# Minibinder substitutions against a Pseudoalteromonas carrier domain

A serine at the start of a helix, just after a loop aspartate, was the landmark of this site on a carrier domain-containing protein from Pseudoalteromonas luteoviolacea. The binder was a helical minibinder of 84 residues. All structures and binding effects below were computed, and experiments might show something different.

Target sequence: MINKEQVTDIVYNAICAYLDVERAELSDTSQLEDEWQLDSTEMVCVAVDMEKELGFKLRGLKFSELETISDVINEVLRIADLHEAQERAAEVV

Starting binder: MNLENLSFKGLKKELFKLAELYKDLFIAYAKEKGLSERYIEFAEDVYEKWVGIAEKVSEEELKKEYALLSRKVARILKALEKSQ

A model of the two together, with the target as the first chain:
């Protein structure tokens, strides 16, 4: 089971690695495009790194709707919870 | 090529080449990571946005956009190399 603290670490690590910056330079309110010029193409690269750590695909992640790092964390957590529910349903069948 | 000596038309041409490289690098990244072909269309949309920018901006703004796109190309290239 993945919690918000683990998702937060995964998101920050992926963004920091892509931008080549330290975690202290970022915060939950950091603006992805307006502040860091991280466009939707680049967010695909970030998402691939996150999927590697998560072990599942981030289906339905819509980068155009994500403004801040907090938005990314919340959406990734939502997808993770959905994935876990789908896995439990598959185990019953 | 030294960008300081380029005409406005020449700088637009270099921006188009850089935007095409950005697209091509992202497509290569997508193929390396096994992403669906929908990302090829996505890359074309991004390319068209950069071409549209070149049509709308002043020469000074065009230099800024070129510098930004150069940084994006470097980041995508690093991401592609890391996936090796």
């Amino acid at each position: 089971m993945i919690n918000k603290e683990q998702v937060t670490d995964i998101v920050y690590n992926a963004i920091c690695a892509y931008l080549d910056v330290e975690r202290a330079e970022l915060s939950d309110t950091s603006q992805l495009e307006d502040e860091w010029q991280l466009d939707s193409t680049e967010m695909v690269c970030v998402a691939v790194d996150m999927e590697k750590e998560l072990g599942f695909k981030l289906r339905g992640l819509k980068f155009s709707e994500l403004e801040t790092i907090s938005d990314v964390i919340n959406e990734v957590l939502r997808i993770a919870d959905l994935h876990e529910a789908q896995e439990r349903a598959a185990e019953v069948v | 090529m030294n960008l300081e000596n380029l005409s406005f038309k020449g700088l637009k041409k270099e921006l188009f080449k850089l935007a095409e490289l950005y697209k091509d690098l992202f497509i290569a990244y997508a193929k390396e990571k096994g992403l669906s072909e929908r990302y090829i269309e996505f890359a074309e949309d991004v390319y068209e946005k950069w071409v549209g920018i070149a049509e709308k901006v002043s020469e000074e703004e065009l230099k800024k956009e070129y510098a930004l796109l150069s940084r994006k190309v470097a980041r995508i290239l690093k991401a592609l190399e890391k996936s090796q």

That serine, Ser40, led into a helical face formed by the target's Thr41, Glu42, Val44, Cys45, Val48 and Lys52. Nearby lay a loop bearing Gln37 and Asp39, and another helix bearing Tyr18 and Leu19. Each candidate was made from, and compared with, the best design up to that point, called the parent. All substitutions were in the binder.

## 1. F42Y

Phe42, on the binder's second helix, rested against the target's Ser40 and Thr41. Introduced into this binder, F42Y was a predicted setback for binding. The tyrosine made no lasting contact, although binder Val46 now reached Thr41. Its hydroxyl may have been hard to accommodate where the plain ring had fitted.

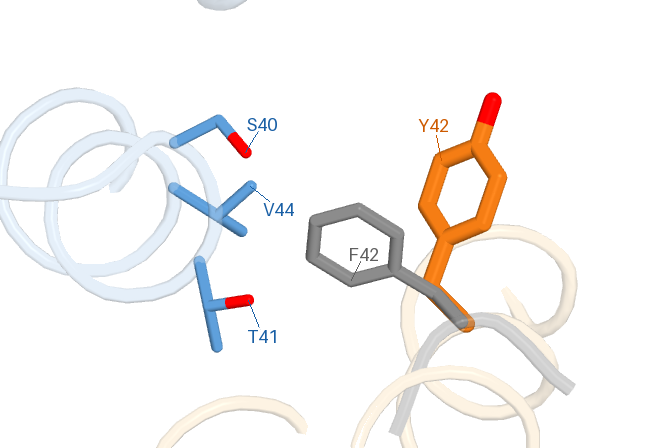
F42Y beside target Ser40, Thr41 and Val44, with the old side chain gray, the new one orange and target residues blue. Here and below, any dashes link polar atoms that lie close in one sampled model; the discussion ignores those that don't recur across predictions.

## 2. F26M and Y39R

Binder Phe26, on the first helix, covered target Thr41 and Val44, while Tyr39, on the second, also met Val44. In a word, the prediction for F26M with Y39R was worse, and by a wide margin. The candidate could not be placed reliably on the target. Losing both rings around Val44 probably removed important nonpolar packing, though their effects could not be separated.

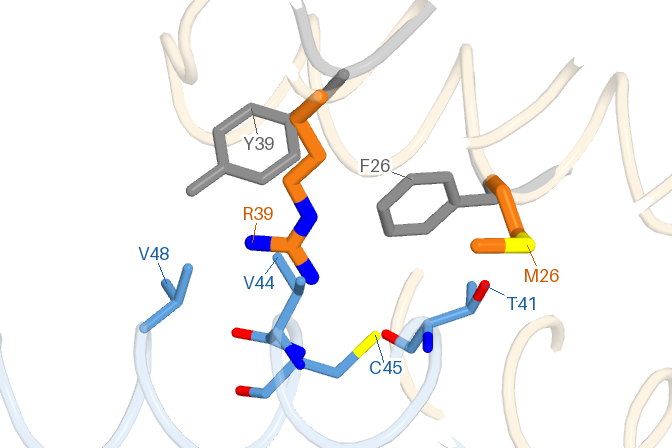
F26M and Y39R overlaid on the parent's pose, with target Thr41, Val44, Cys45 and Val48.

## 3. A79S

Ala79, on the binder's third helix, only grazed target Tyr18. In the A79S variant, the modelled interaction was preserved. Serine brushed Tyr18 and Cys45, suggesting that a small side chain mattered little here. The parent was kept.

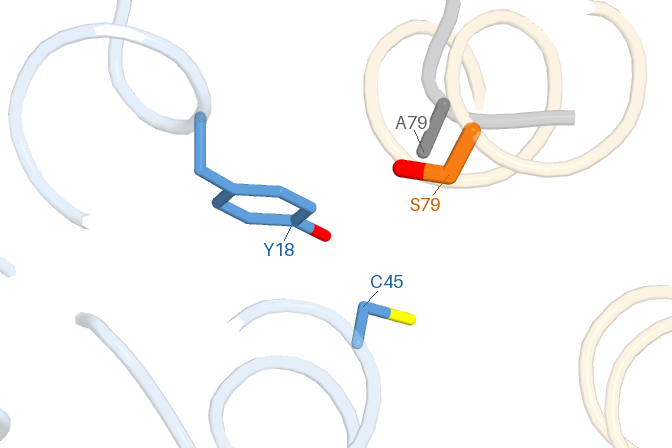
A79S with target Tyr18 and Cys45.

## 4. Y29F and L35Y

Tyr29, on the binder's first helix, lay against target Cys45 and Val48 and hydrogen-bonded to the Cys45 backbone. Leu35, in a binder loop, skimmed Val44 and Val48. Together, Y29F and L35Y were a large setback for predicted binding.

Phe29 kept the packing without the hydrogen bond, while Tyr35 pressed against both valines and hydrogen-bonded to target Glu51. The added contacts did not explain the decline; the bulkier loop residue may have strained the fit.

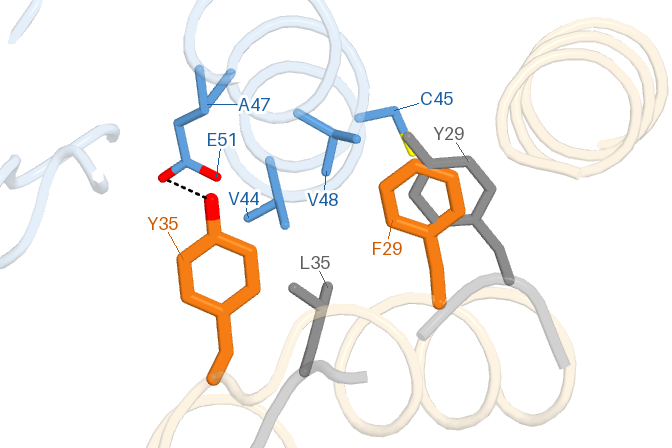
Y29F and L35Y with target Val44, Cys45, Ala47, Val48 and Glu51.

## 5. L68I

Leu68, on the binder's third helix, leaned on the target's loop residue Gln37. The one-word verdict on L68I was better, as computed. Isoleucine met the same glutamine, so the contacts offered no clear explanation, though its different branching may have fitted more closely. This candidate became the parent.

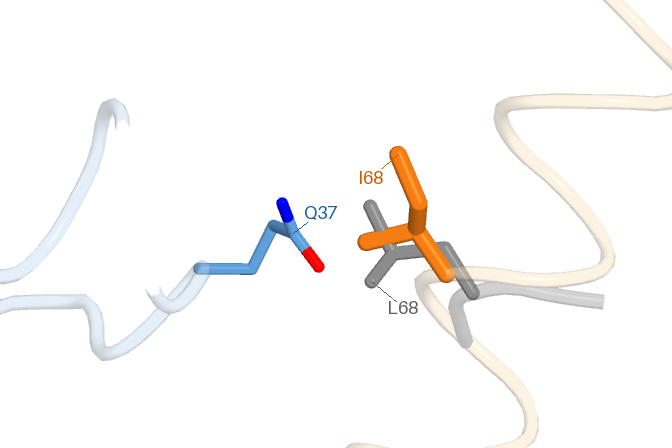
L68I with target Gln37.

## 6. K72R and R75K

On the binder's third helix, Lys72 formed salt bridges with target Asp39 and Glu42. Arg75 also paired with Glu42 and lay over Tyr18 and Leu19, and both residues hydrogen-bonded to the Gln37 backbone. With K72R and R75K, the predicted interaction was greatly weakened.

No dependable bound arrangement emerged. Since the exchange conserved charge, this acidic patch probably also required a particular reach and hydrogen-bonding geometry.

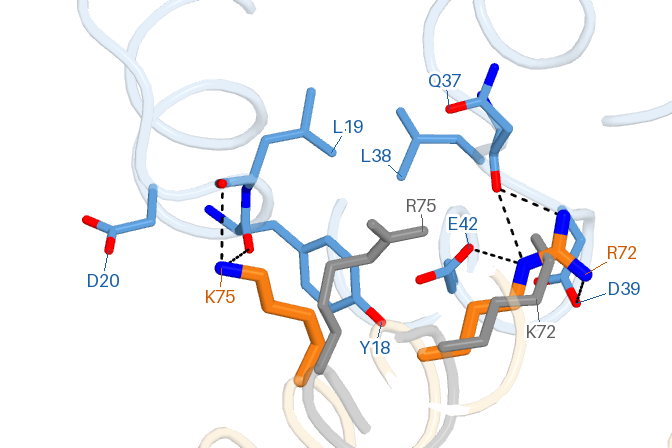
K72R and R75K with target Tyr18, Leu19, Asp20, Gln37, Leu38, Asp39 and Glu42.

## 7. K33E and F42W

Lys33, on the binder's first helix, touched target Val48 and sat close to the like-charged Lys52. Binder Phe42 still lay on Ser40 and Thr41. Introduced together, K33E and F42W were an improvement for predicted binding.

Glu33 kept the Val48 contact and formed a salt bridge with Lys52, while Trp42 extended its coverage to Val44. Replacing repulsion with attraction and enlarging the ring could each have helped. Both substitutions were carried into the new parent.

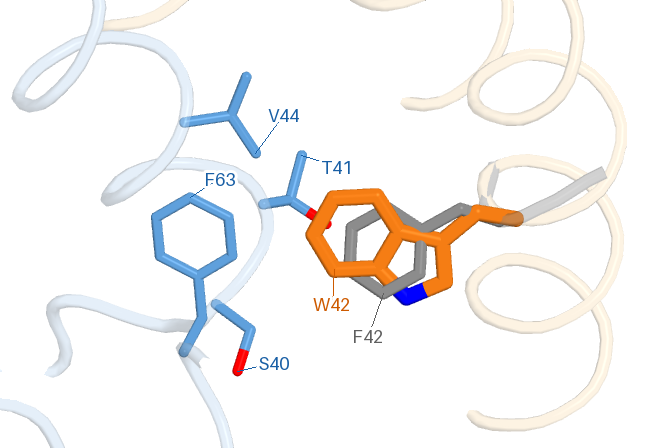
F42W with target Ser40, Thr41, Val44 and Phe63.

## 8. Y29F and K72L

In this parent, binder Tyr29 rested on target Cys45 and Val48 without its earlier hydrogen bond, and Lys72 bound Asp39, Glu42 and the Gln37 backbone. Summed up in a word, Y29F with K72L was predicted to be worse.

Phe29 retained its packing. Leu72 lay against the acids but could form neither the salt bridges nor the hydrogen bond, the likeliest source of the loss. Binder Tyr22 also moved its hydrogen bond from Asp39 to Thr41.

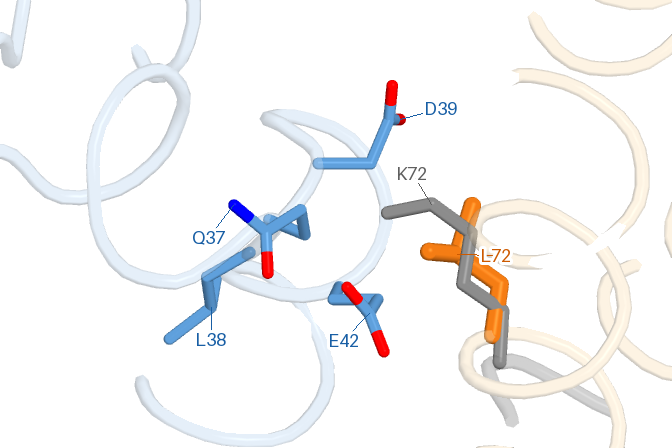
K72L with target Gln37, Leu38, Asp39 and Glu42.

## 9. E33K and W42M

Binder Glu33 paired with target Lys52, and Trp42 spanned Ser40, Thr41 and Val44. In the variant carrying E33K and W42M, the computed interaction was weakened.

Lys33 again faced a like charge, and binder Leu35 lost its contact with Val48. Methionine reached the same residues as tryptophan. Renewed repulsion was a plausible cause, but losing the broad, rigid ring may also have mattered.

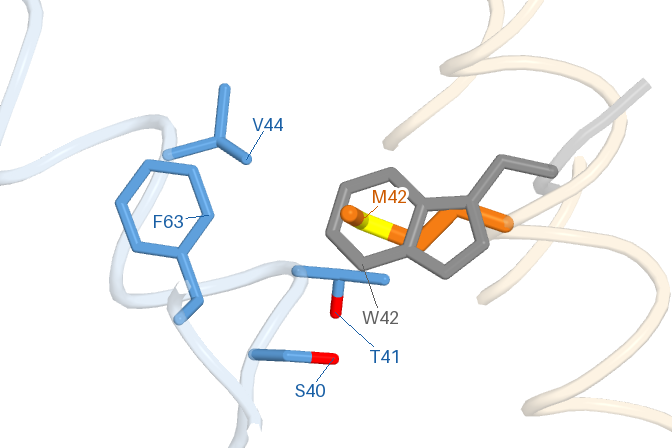
W42M with target Ser40, Thr41, Val44 and Phe63.

## 10. F26M and R75M

Binder Phe26 sat on target Thr41 and Val44, while Arg75 engaged Tyr18, Leu19, Glu42 and the Gln37 backbone. In this binder, F26M with R75M was a major predicted setback.

Met26 kept only Thr41, and Met75 only Tyr18. Binder Tyr22 also lost its hydrogen bond to Asp39, and Leu35 left Val48. Methionine apparently reproduced neither the ring's coverage nor arginine's polar bonds, though the share of each was unknown.

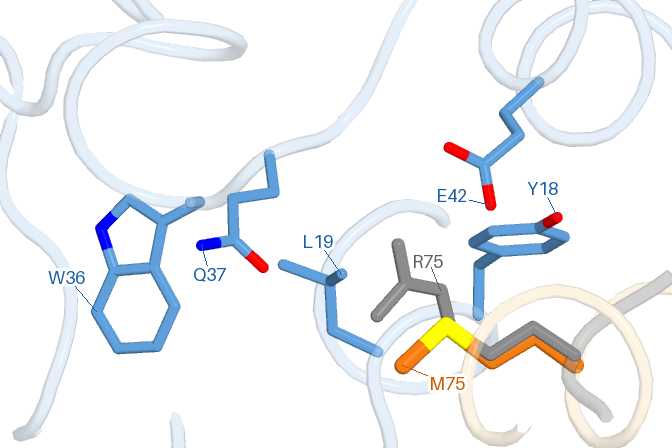
R75M with target Tyr18, Leu19, Trp36, Gln37 and Glu42.

## 11. V46Y and I68R

Val46, on the binder's second helix, lightly touched target Thr41, and Ile68 rested on Gln37. The short verdict on V46Y with I68R was worse, according to the prediction.

Tyr46 met Thr41 and hydrogen-bonded to Asp39, and Arg68 stayed on Gln37. However, binder Tyr22 switched from Asp39 to Thr41, and Lys72 lost its bond to the Gln37 backbone. The larger side chains may have disturbed an established network.

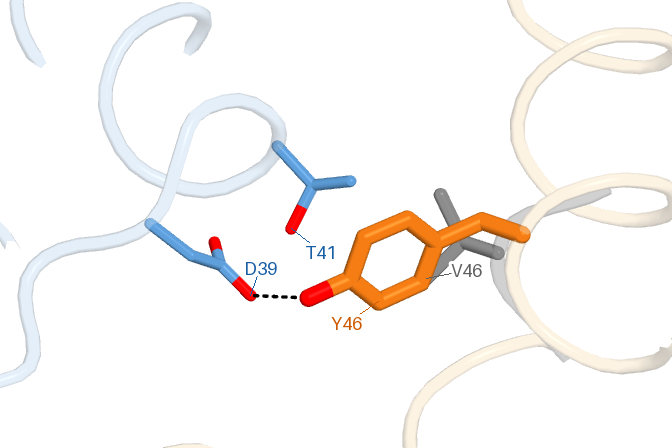
V46Y with target Asp39 and Thr41.

## 12. W42F and K72G

Binder Trp42 covered target Ser40, Thr41 and Val44, and Lys72 linked Asp39, Glu42 and the Gln37 backbone. In the variant with W42F and K72G, the modelled interaction was much weaker.

Phe42 kept the same partners, but Gly72 scarcely reached Glu42. New contacts, including a salt bridge from binder Lys49 to the target's Glu33, did not compensate. Losing the Lys72 side chain probably dominated, and glycine may also have loosened the helix.

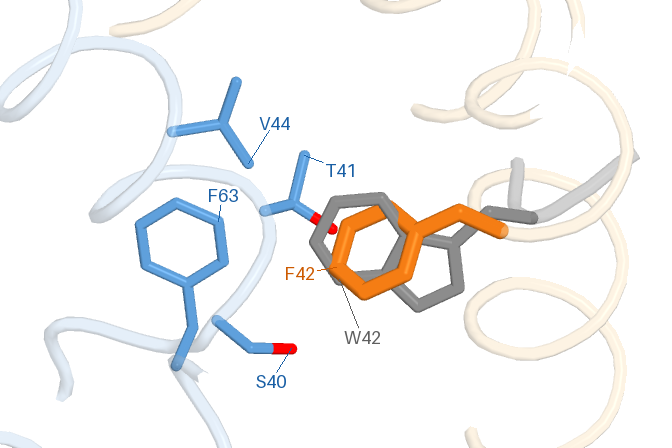
W42F with target Ser40, Thr41, Val44 and Phe63.

## 13. Y29M

The ring of binder Tyr29 lay across target Cys45 and Val48. Introduced alone, Y29M was a large setback for predicted binding. Methionine held Cys45 but lost Val48, suggesting that a broad ring was needed to cover both turns of the target helix.

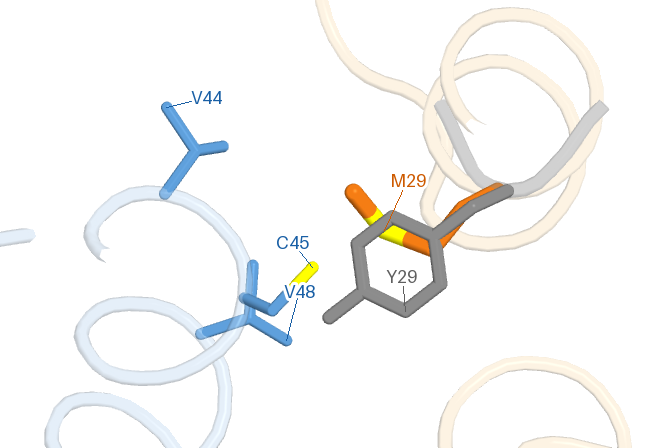
Y29M with target Val44, Cys45 and Val48.

## 14. Y22R and R71Q

Tyr22, on the binder's first helix, hydrogen-bonded to target Asp39 and touched Thr41. Arg71, on the third, just reached Gln37. In a word, the prediction for Y22R with R71Q was neutral.

Arg22 formed a salt bridge with Asp39 but gave up Thr41, and Gln71 remained marginal. Binder Arg75 lost Leu19 and gained a hydrogen bond to the Trp36 backbone. Gains and losses may have balanced, and the parent was retained.

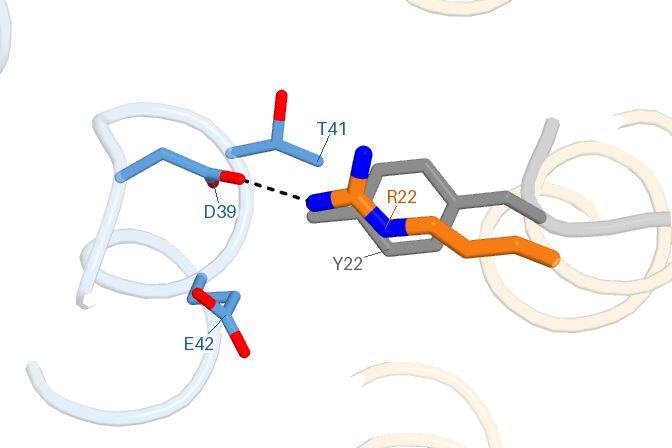
Y22R with target Asp39, Thr41 and Glu42.

## 15. A79S

Binder Ala79 now made glancing contact with target Tyr18 and Cys45. With A79S in this parent, the predicted interaction was preserved. Serine settled against Cys45 without a hydrogen bond to the target, again suggesting that either small residue fitted. Alanine stayed.

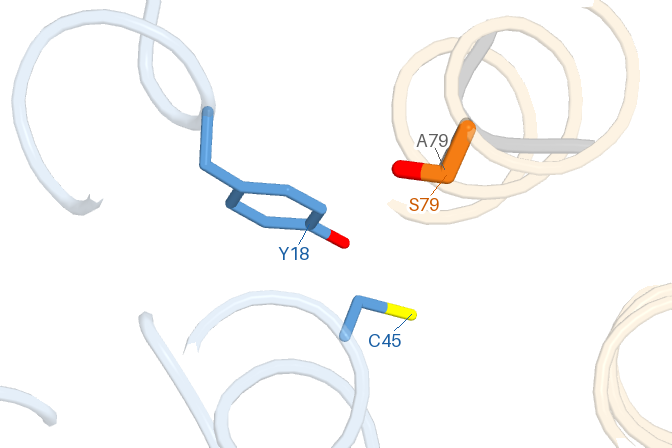
A79S with target Tyr18 and Cys45.

## 16. Y29F

Binder Tyr29 still contacted target Cys45 and Val48. On its own, Y29F was a neutral change for predicted binding and was not carried forward. Phenylalanine kept both partners, and binder Ala79 gained contact with Cys45.

The ring thus appeared to matter more than its hydroxyl. This pointed to K72L in candidate 8 and, less firmly because the parent differed, to L35Y in candidate 4.

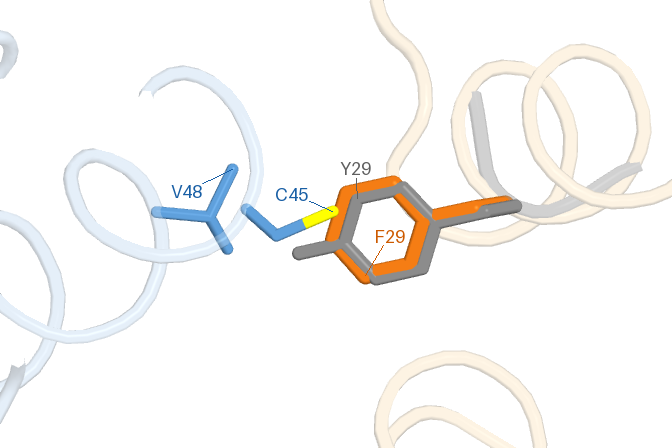
Y29F with target Cys45 and Val48.

## 17. E33R

Binder Glu33 lay on target Val48 and formed a salt bridge with Lys52. Put briefly, E33R was predicted to be far worse. Arginine lost the bridge and hardly reached Val48, and binder Leu35 also came away from that valine. A positive charge probably suited the neighborhood of Lys52 poorly, and arginine's bulk may have added to the cost.

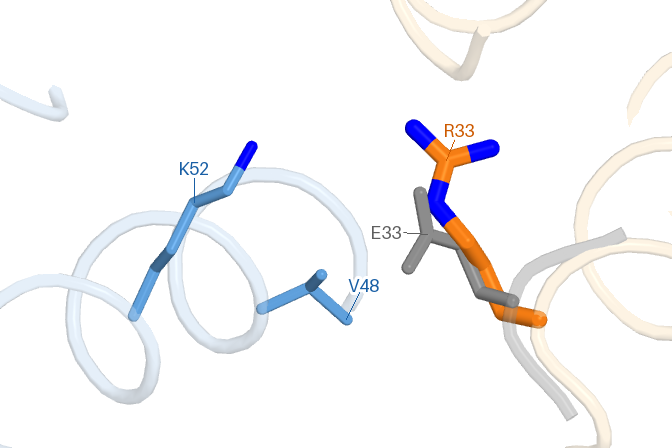
E33R with target Val48 and Lys52.

## 18. K78R

Lys78, on the binder's third helix, brushed target Ala17 and Asp20. In the K78R variant, the computed interaction was essentially unchanged. Arginine hydrogen-bonded to the Tyr18 backbone and lay against Asp20. Such peripheral contacts may have been too exposed to water to add much, and the parent was kept.

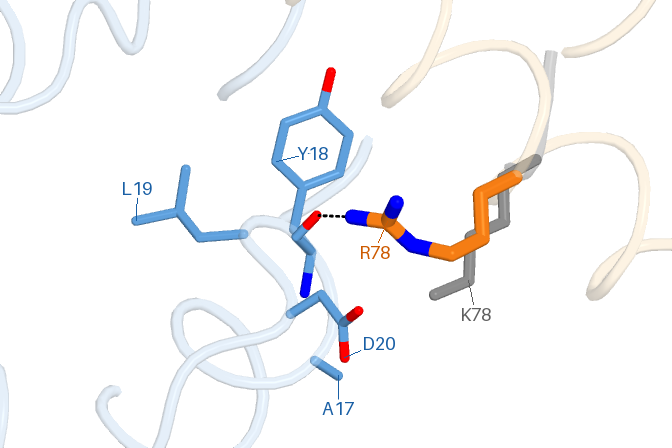
K78R with target Ala17, Tyr18, Leu19 and Asp20.

## 19. K72R and I76F

Binder Lys72 bound target Asp39, Glu42 and the Gln37 backbone, while Ile76, a turn further along, only skimmed Tyr18, Glu42 and Cys45. Introduced into this binder, K72R with I76F was a severe predicted setback.

Arg72 kept the lysine's bonds and added a salt bridge to the target's Glu33, and Phe76 settled on Cys45. These contacts did not account for the result. Crowding by either larger residue was possible.

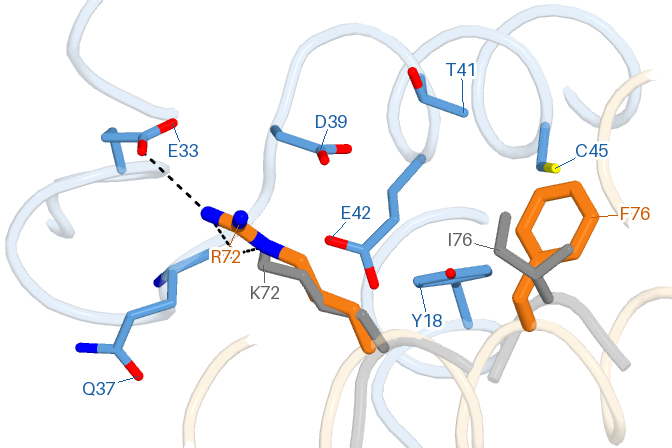
K72R and I76F with target Tyr18, Glu33, Gln37, Asp39, Thr41, Glu42 and Cys45.

## Final design

The best design was candidate 7, carrying L68I, K33E and F42W. Its predicted binding was far better than the starting binder's, and its interface was modelled with confidence.

Final sequence: MNLENLSFKGLKKELFKLAELYKDLFIAYAKEEGLSERYIEWAEDVYEKWVGIAEKVSEEELKKEYAILSRKVARILKALEKSQ

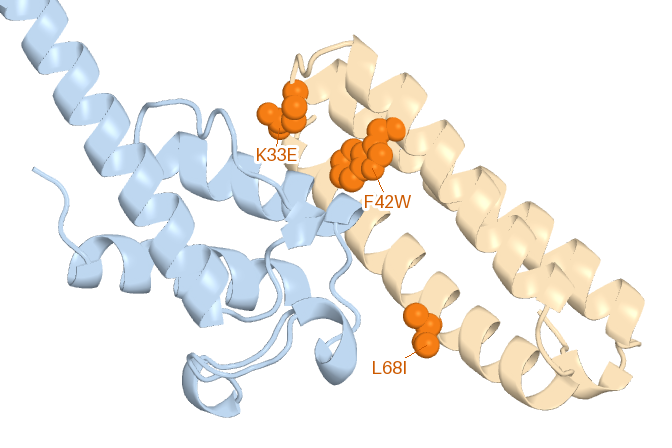
The final complex, with the target pale blue, the binder pale orange and side chains that differ from the start as orange spheres.

## What the predictions favored for this target

On the target's helical face from Ser40 to Val48, the predictions favored aromatic cover from binder Phe26, Tyr29, Tyr39 and Trp42. The evidence was clearest at position 29, where phenylalanine served equally well and methionine did not. Phe26 and Tyr39 were changed only in combinations, and the benefit of Trp42 was never separated from that of Glu33.

Around that face, the predictions favored complementary charges: binder Glu33 opposite target Lys52, and binder Lys72 and Arg75 at the patch formed by Asp39, Glu42 and the Gln37 backbone. Every candidate that altered Lys72 or Arg75 fared worse, even with the charge conserved, although each carried a second substitution. Isoleucine was preferred to leucine at binder position 68, against target Gln37, and position 22 appeared to accept either tyrosine or arginine as a partner for Asp39. Binder positions 71, 78 and 79 tolerated the modest changes tried.

The predictions argued against a positive charge at binder position 33, tyrosine at 42 and, more tentatively, extra bulk at 35, 46 or 76. Additional contacts alone were a poor guide to better predicted binding.